# Fitting an antibody to a bacterial WGR domain protein

A proline on a strand of the target, a bacterial WGR domain-containing protein, lay where the two chains of an antibody Fv met, with aromatic side chains from both gathered against it. The structures and binding outcomes described here all came from computation, and none was measured.

Target sequence: MSHRASFGHLALVYVGKYLSLEVMQSAAGHYIGTRDSEGPVSRESNEYFRSAASAQRALERGGWTQLPNP

Starting antibody: VH: EVQLVESGGGLVQPGGSLRLSCAASGFTFKYSEMNWVRQAPGKGLEWVGFIRNKPSGETTEYSTSVKGRFTISRDNSKNTLYLQMNSLRAEDTAVYYCAREKFFFTITFWGQGTLVTVSS VL: DIQMTQSPSSLSASVGDRVTITCRASSSVSYLHWYQQKPGKAPKLLIYDANQLKSGVPSRFSGSGSGTDYTLTISSLQPEDFATYYCQQYKDNIITFGQGTKLEIK

Predicted starting complex, target first:
Amino acid sequence: MSHRASFGHLALVYVGKYLSLEVMQSAAGHYIGTRDSEGPVSRESNEYFRSAASAQRALERGGWTQLPNP
Amino acid sequence: EVQLVESGGGLVQPGGSLRLSCAASGFTFKYSEMNWVRQAPGKGLEWVGFIRNKPSGETTEYSTSVKGRFTISRDNSKNTLYLQMNSLRAEDTAVYYCAREKFFFTITFWGQGTLVTVSS
Amino acid sequence: DIQMTQSPSSLSASVGDRVTITCRASSSVSYLHWYQQKPGKAPKLLIYDANQLKSGVPSRFSGSGSGTDYTLTISSLQPEDFATYYCQQYKDNIITFGQGTKLEIK
Repeated sequence: MSHRASFGHLALVYVGKYLSLEVMQSAAGHYIGTRDSEGPVSRESNEYFRSAASAQRALERGGWTQLPNP
Repeated sequence: EVQLVESGGGLVQPGGSLRLSCAASGFTFKYSEMNWVRQAPGKGLEWVGFIRNKPSGETTEYSTSVKGRFTISRDNSKNTLYLQMNSLRAEDTAVYYCAREKFFFTITFWGQGTLVTVSS
Repeated sequence: DIQMTQSPSSLSASVGDRVTITCRASSSVSYLHWYQQKPGKAPKLLIYDANQLKSGVPSRFSGSGSGTDYTLTISSLQPEDFATYYCQQYKDNIITFGQGTKLEIK
């Protein structure tokens, strides 16, 4: 149940990788996404957040929406 | 471990056609976005186009310099990327690189290239 | 297509110098990356998304910029840094490279 909410949907479907959701940084702002040893793999959130802290709160509380495709 | 090996380059007359192949190994090819990038002798890099991965529908995009003349395709069962080049011109003379794309549209792994020479 | 113009086209510098290379886009881009290419070799990614250092790249490399104006900086040039540098943009399904900046030993 929470396990499905903890992993990147787009990473699995479009990249074939089962990766945990985490706060990521980009030039557009912070986002909820996934990474592997080579770097970023997916953006999962529609939203960009102004700070890592606000993105982390959104991740923990479900205050974000799933980007429908890459 | 990741390998990209281009083949099919050679000498061709203007107006001619040529098909390049790229054999891929060491990664799950069907999940990778793949690019062709070329470099004319002594010149800079020029993006040719890309093909999306299988989940994204394997759709293609091209630079304006080749659109309508070049076609990118892939055979995921053979881990092979292709570039069909038609109506070749002298300005198409270049080393053609097969390249693997990662997130943010970064081009992270490149083959050794294959030379195409378009000359009368 | 978005045109990418690098400055300078070439420069000579000494080991230990601070080097700055600029990349200007004809209109705003979505992503901007920097590559290094040595003779006879394929390009190598240095910096992605304007300022994110690729894993394994020395910290003397840094990137900055937004919109149309971007900069690659090498804070203290090393002998292995003599190469050609390219910026690459992405916007609206199109990738474009800058024309390159050749960095030579003085």

Numbering runs sequentially along each chain and follows no antibody scheme. The proline was target Pro40, and the site also took in the acidic Asp36 and Glu38, a short helix around Tyr14, and the stretch from Gln25 to Ala27. Each mutant was made from the working design, meaning the best one so far.

## Around the proline and its flanks

Heavy F103W enlarged a CDR-H3 phenylalanine that lay along target Pro40, Val41, Ser42 and Arg43. It was predicted to destabilize the complex severely. The mutant could not be placed reliably, so its contacts were unknown, but tryptophan's double ring may have been too bulky for this strand.

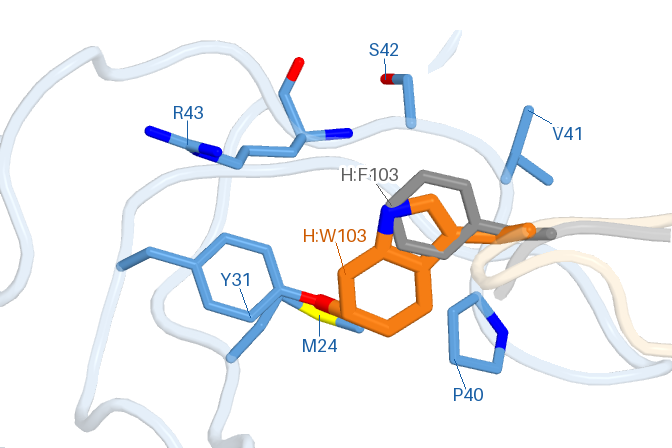
Heavy F103W, with the old side chain in gray, the new one in orange and target residues, including Pro40 to Arg43, in blue. Dashes in these pictures mark polar contacts in a single prediction; the text counts only contacts that most of the models share.

Light D49H replaced a CDR-L2 aspartate that rested on target Ser26 and hydrogen-bonded to the backbone of Ala27. Predicted affinity decreased. Histidine touched both residues but lost the hydrogen bond, which packing apparently could not make up for.

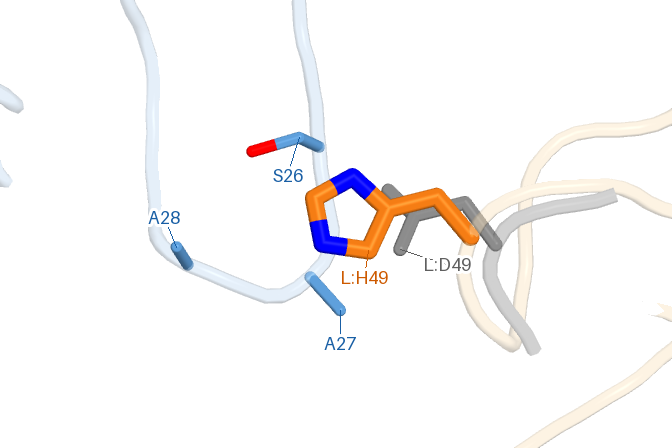
Light D49H beside target Ser26, Ala27 and Ala28.

In CDR-H2, heavy P55L changed a proline that sat against target Tyr14. The predicted loss was large, and no dependable binding geometry emerged. Proline restricts the backbone, so it may have shaped the loop as well as supplying a compact contact.

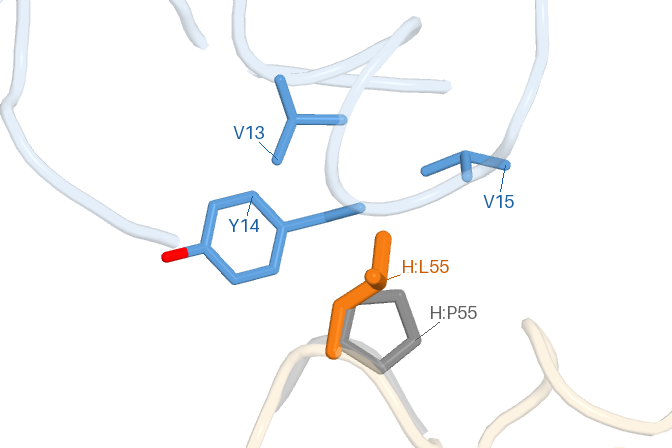
Heavy P55L, overlaid on the earlier design's pose, near target Val13 to Val15.

Heavy Y31H + F103I altered both the CDR-H1 tyrosine covering target Tyr14, Val15 and Gly16 and the phenylalanine on the Pro40 strand. Together they were predicted to be very harmful, and the antibody's position became uncertain. Both patches probably lost packing surface, though neither edit could be blamed alone.

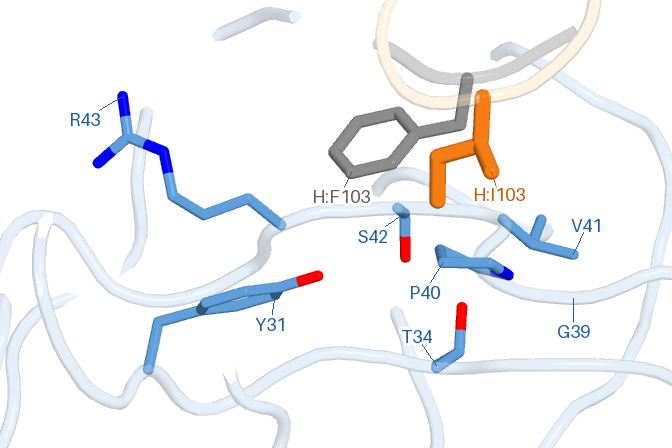
Heavy F103I, overlaid on the earlier design's pose, with target Gly39 to Arg43 among its neighbours.

## CDR-H1 and the light-chain edge

Heavy S32T added a methyl group to a CDR-H1 serine that had no lasting contact with the target. This brought a predicted gain and entered the working design. Threonine made no consistent contact either, so the interface offered no explanation, although its branched side chain might have steadied the loop.

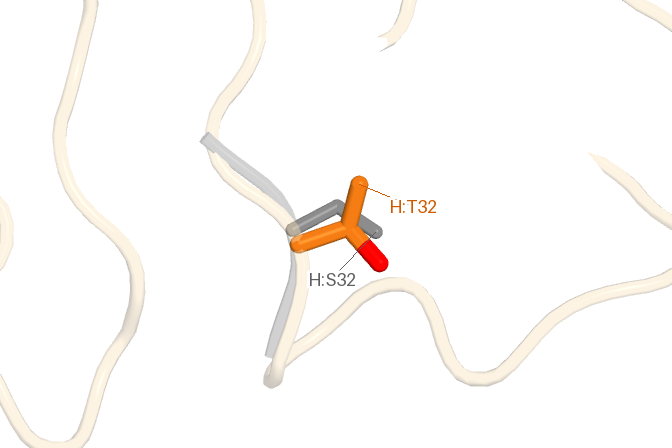
Heavy S32T, with no target residue near enough to draw.

Light Q52Y put an aromatic ring in place of a CDR-L2 glutamine that only grazed target Gln25 and Ser26. Predicted affinity fell sharply. With no trustworthy placement to inspect, one possible reason was a lack of room for a rigid ring at this edge.

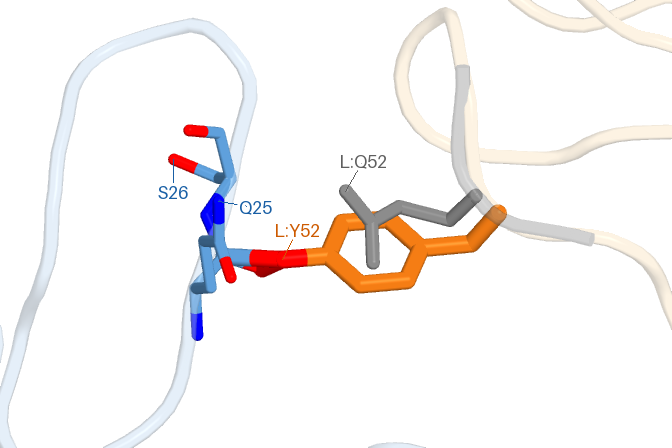
Light Q52Y next to target Gln25 and Ser26.

Heavy Y31P + light Y48D removed two tyrosines, the first lying on target Tyr14 to Gly16 and the second, a framework residue, on target Pro40. The pair was predicted to destabilize the complex greatly, and the binding arrangement was unresolved. Proline may have distorted CDR-H1, aspartate may have suited the nonpolar Pro40 ring poorly, or both.

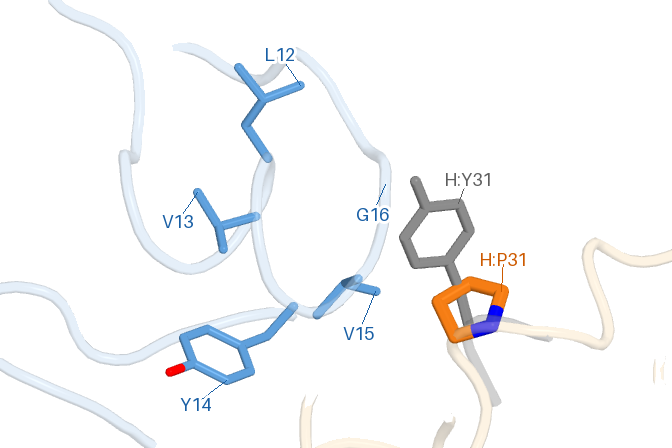
Heavy Y31P, overlaid on the earlier design's pose, beside target Leu12 to Gly16.

## The CDR3 loops, away from the contact surface

Heavy E101Q took the negative charge off a CDR-H3 glutamate with no regular partner on the target. The edit was predicted to be helpful and was kept alongside heavy S32T. Glutamine gained no partner, leaving the cause open. A less negative loop could plausibly have approached target Asp36 and Glu38 more easily.

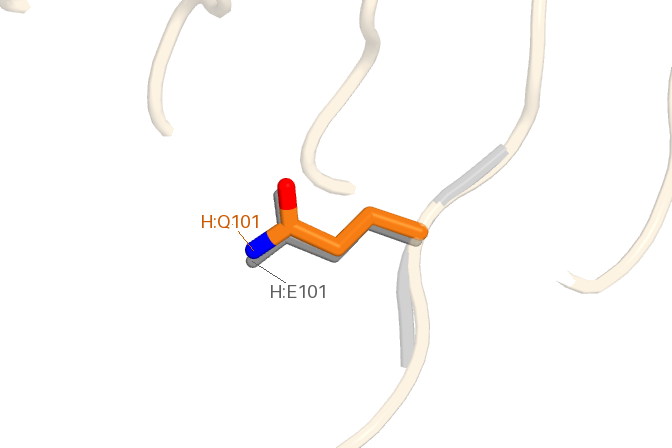
Heavy E101Q, with no target residue within drawing range.

Light I95F swapped a CDR-L3 isoleucine, also without sustained target contact, for phenylalanine. It was predicted to be harmless but no improvement, so isoleucine stayed. The ring did not engage the target either, which may be why it mattered so little.

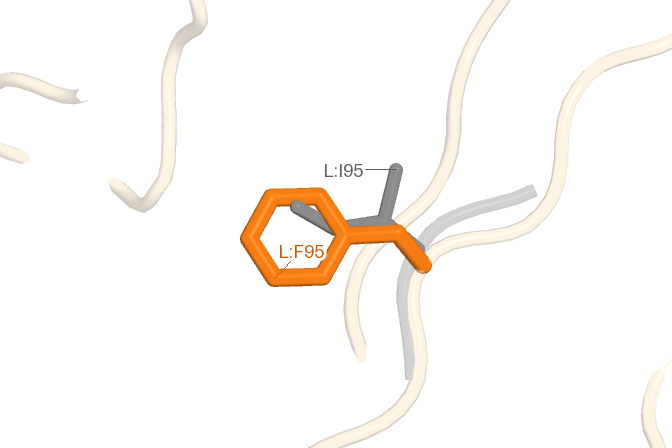
Light I95F, with no target residue close enough to appear.

## The Ala27 backbone and the Tyr14 helix

Light D49N turned the aspartate bonded to the backbone of target Ala27 into its neutral amide. The result was a large predicted loss. Asparagine leaned on target Ser26 but, like histidine, lacked the hydrogen bond. A carboxylate is a strong acceptor for a backbone NH, and matching its shape was seemingly not enough.

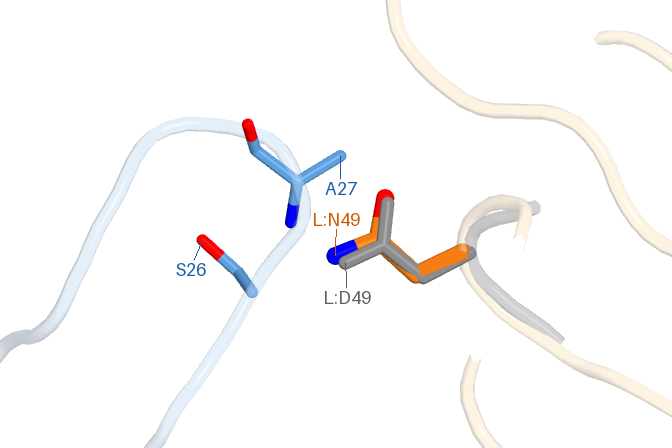
Light D49N with target Ser26 and Ala27.

Heavy Y31L exchanged the ring over target Tyr14, Val15 and Gly16 for a branched aliphatic group. Predicted affinity dropped steeply, and the mutant had no well-defined position on the target. Hydrophobicity alone appeared insufficient, perhaps because leucine lacks a broad, flat face.

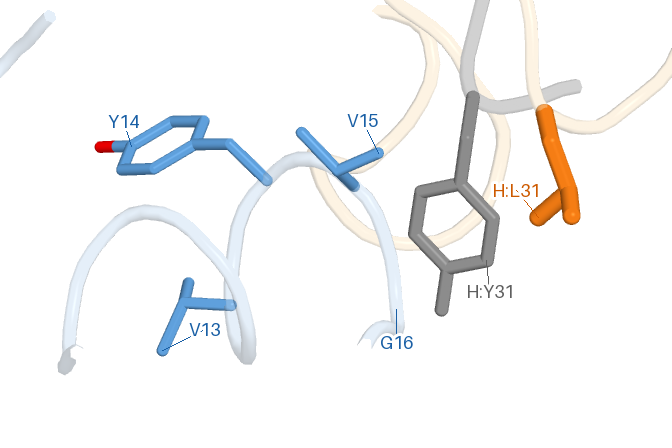
Heavy Y31L near target Val13 to Gly16.

Heavy Y31W replaced the same tyrosine, on the same patch, with a larger aromatic. This was predicted to be harmful, though less so than leucine. Tryptophan kept the old contacts and reached target Val13 too, but fitting the extra bulk may have cost more than that contact returned.

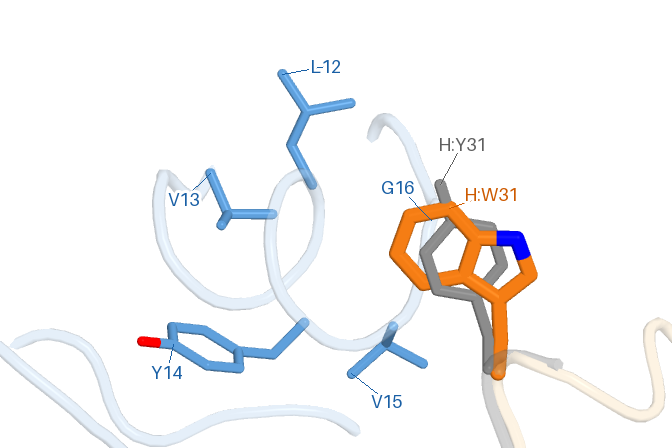
Heavy Y31W alongside target Leu12 to Gly16.

Heavy P55W + S56F installed neighbouring aromatics where proline had pressed on target Tyr14 and serine had just brushed it. A large predicted loss followed, with no credible model of the bound state. Crowding or the removal of proline would both fit the earlier P55L result, but the two edits' effects could not be separated.

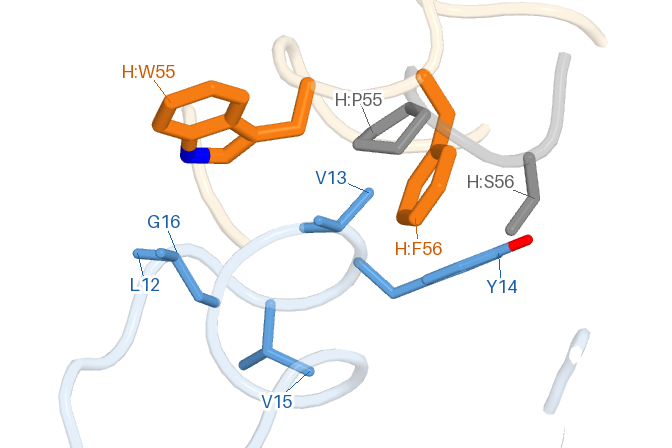
Heavy P55W + S56F near target Leu12 to Gly16.

## The acidic patch and the neighbouring helix

Heavy K102R changed a CDR-H3 lysine that formed salt bridges with target Asp36 and Glu38 while lying near the like-charged target Lys17. It was predicted to stabilize the complex and joined the working design. Arginine remained near Lys17 and held both bridges, while adding packing against Glu38 and hydrogen bonds to the target backbone at Gly39 and Pro40. Its flat guanidinium group spreads hydrogen-bond donors more widely, which probably let it serve the acids and the backbone at once.

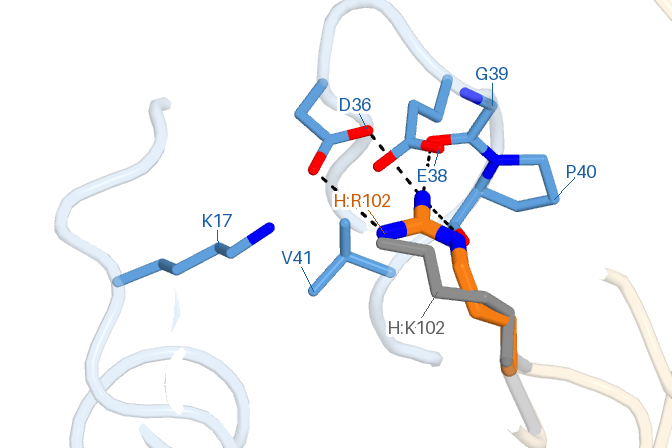
Heavy K102R among target Lys17, Asp36 and Glu38 to Val41.

Heavy Y31F stripped the hydroxyl from the tyrosine on target Tyr14 to Gly16. Predicted affinity was about the same, and tyrosine was retained. Phenylalanine covered the same residues, suggesting that the ring did the work.

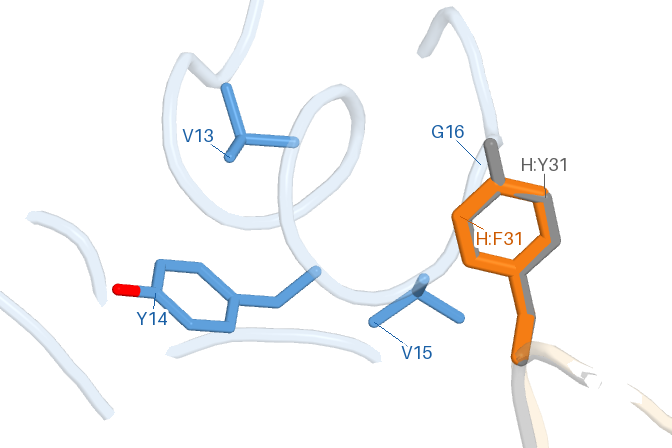
Heavy Y31F beside target Val13 to Gly16.

Heavy E33S + light K54Q neutralized a CDR-H1 glutamate with no persistent target contact and a CDR-L2 lysine that skimmed target Glu38. Predicted affinity increased, and both edits were carried forward. Serine found no stable contact and glutamine still only skimmed Glu38, so the contacts did not explain the gain. A shift in charge distribution might have helped, but neither edit was tested alone.

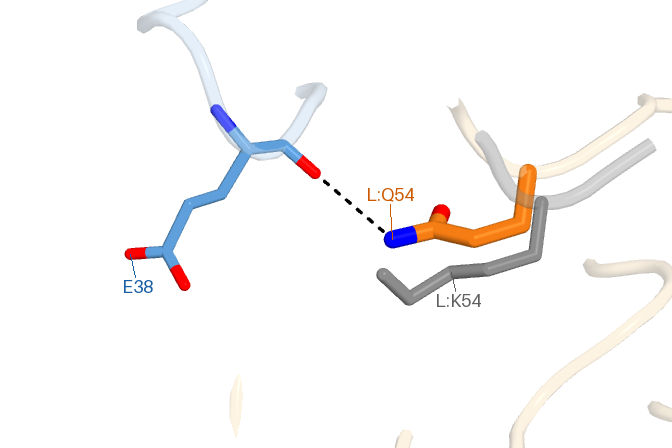
Light K54Q near target Glu38.

## The whole interface

The best design combined heavy S32T + E33S + E101Q + K102R with light K54Q, for a large predicted gain over the start.

Final antibody: VH: EVQLVESGGGLVQPGGSLRLSCAASGFTFKYTSMNWVRQAPGKGLEWVGFIRNKPSGETTEYSTSVKGRFTISRDNSKNTLYLQMNSLRAEDTAVYYCARQRFFFTITFWGQGTLVTVSS VL: DIQMTQSPSSLSASVGDRVTITCRASSSVSYLHWYQQKPGKAPKLLIYDANQLQSGVPSRFSGSGSGTDYTLTISSLQPEDFATYYCQQYKDNIITFGQGTKLEIK

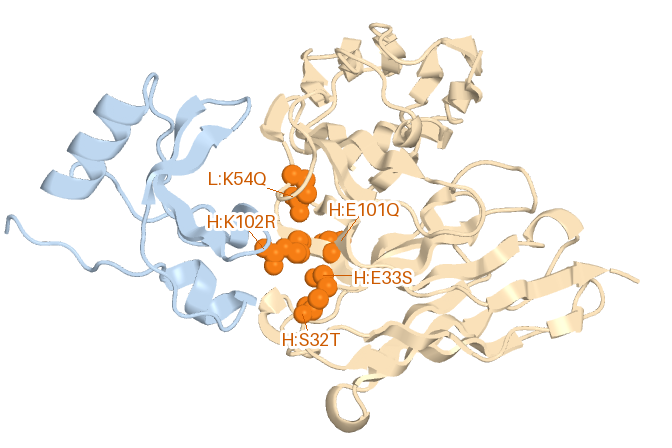
The final complex, with the target in pale blue, the antibody in pale orange and side chains that differ from the start as orange spheres.

Its interface was modelled with confidence. Two unedited residues had contacts absent at the start: heavy Arg100 formed a salt bridge with target Glu38, and light Gln52 lay against target Gln25 and hydrogen-bonded to its backbone. Neither contact could be traced to a particular edit.

For a binder to this target, the predictions favored aromatic packing around target Pro40, supplied by heavy Phe103, heavy Phe104 (never varied) and light Tyr48. At the target's Tyr14 helix they favored tyrosine or phenylalanine at heavy 31 and proline at heavy 55, with the unvaried heavy Asn53 bonding to the backbone. The preferred polar anchors were arginine at heavy 102, for the target's acids and nearby backbone, and aspartate at light 49, for the backbone of target Ala27.

Outside the main contacts, the predictions favored modest, neutral polar replacements, including threonine at heavy 32 and glutamine at heavy 101. They argued against tryptophan at heavy 31 or 103, leucine at heavy 31 or 55, tyrosine at light 52, and giving up the carboxylate at light 49.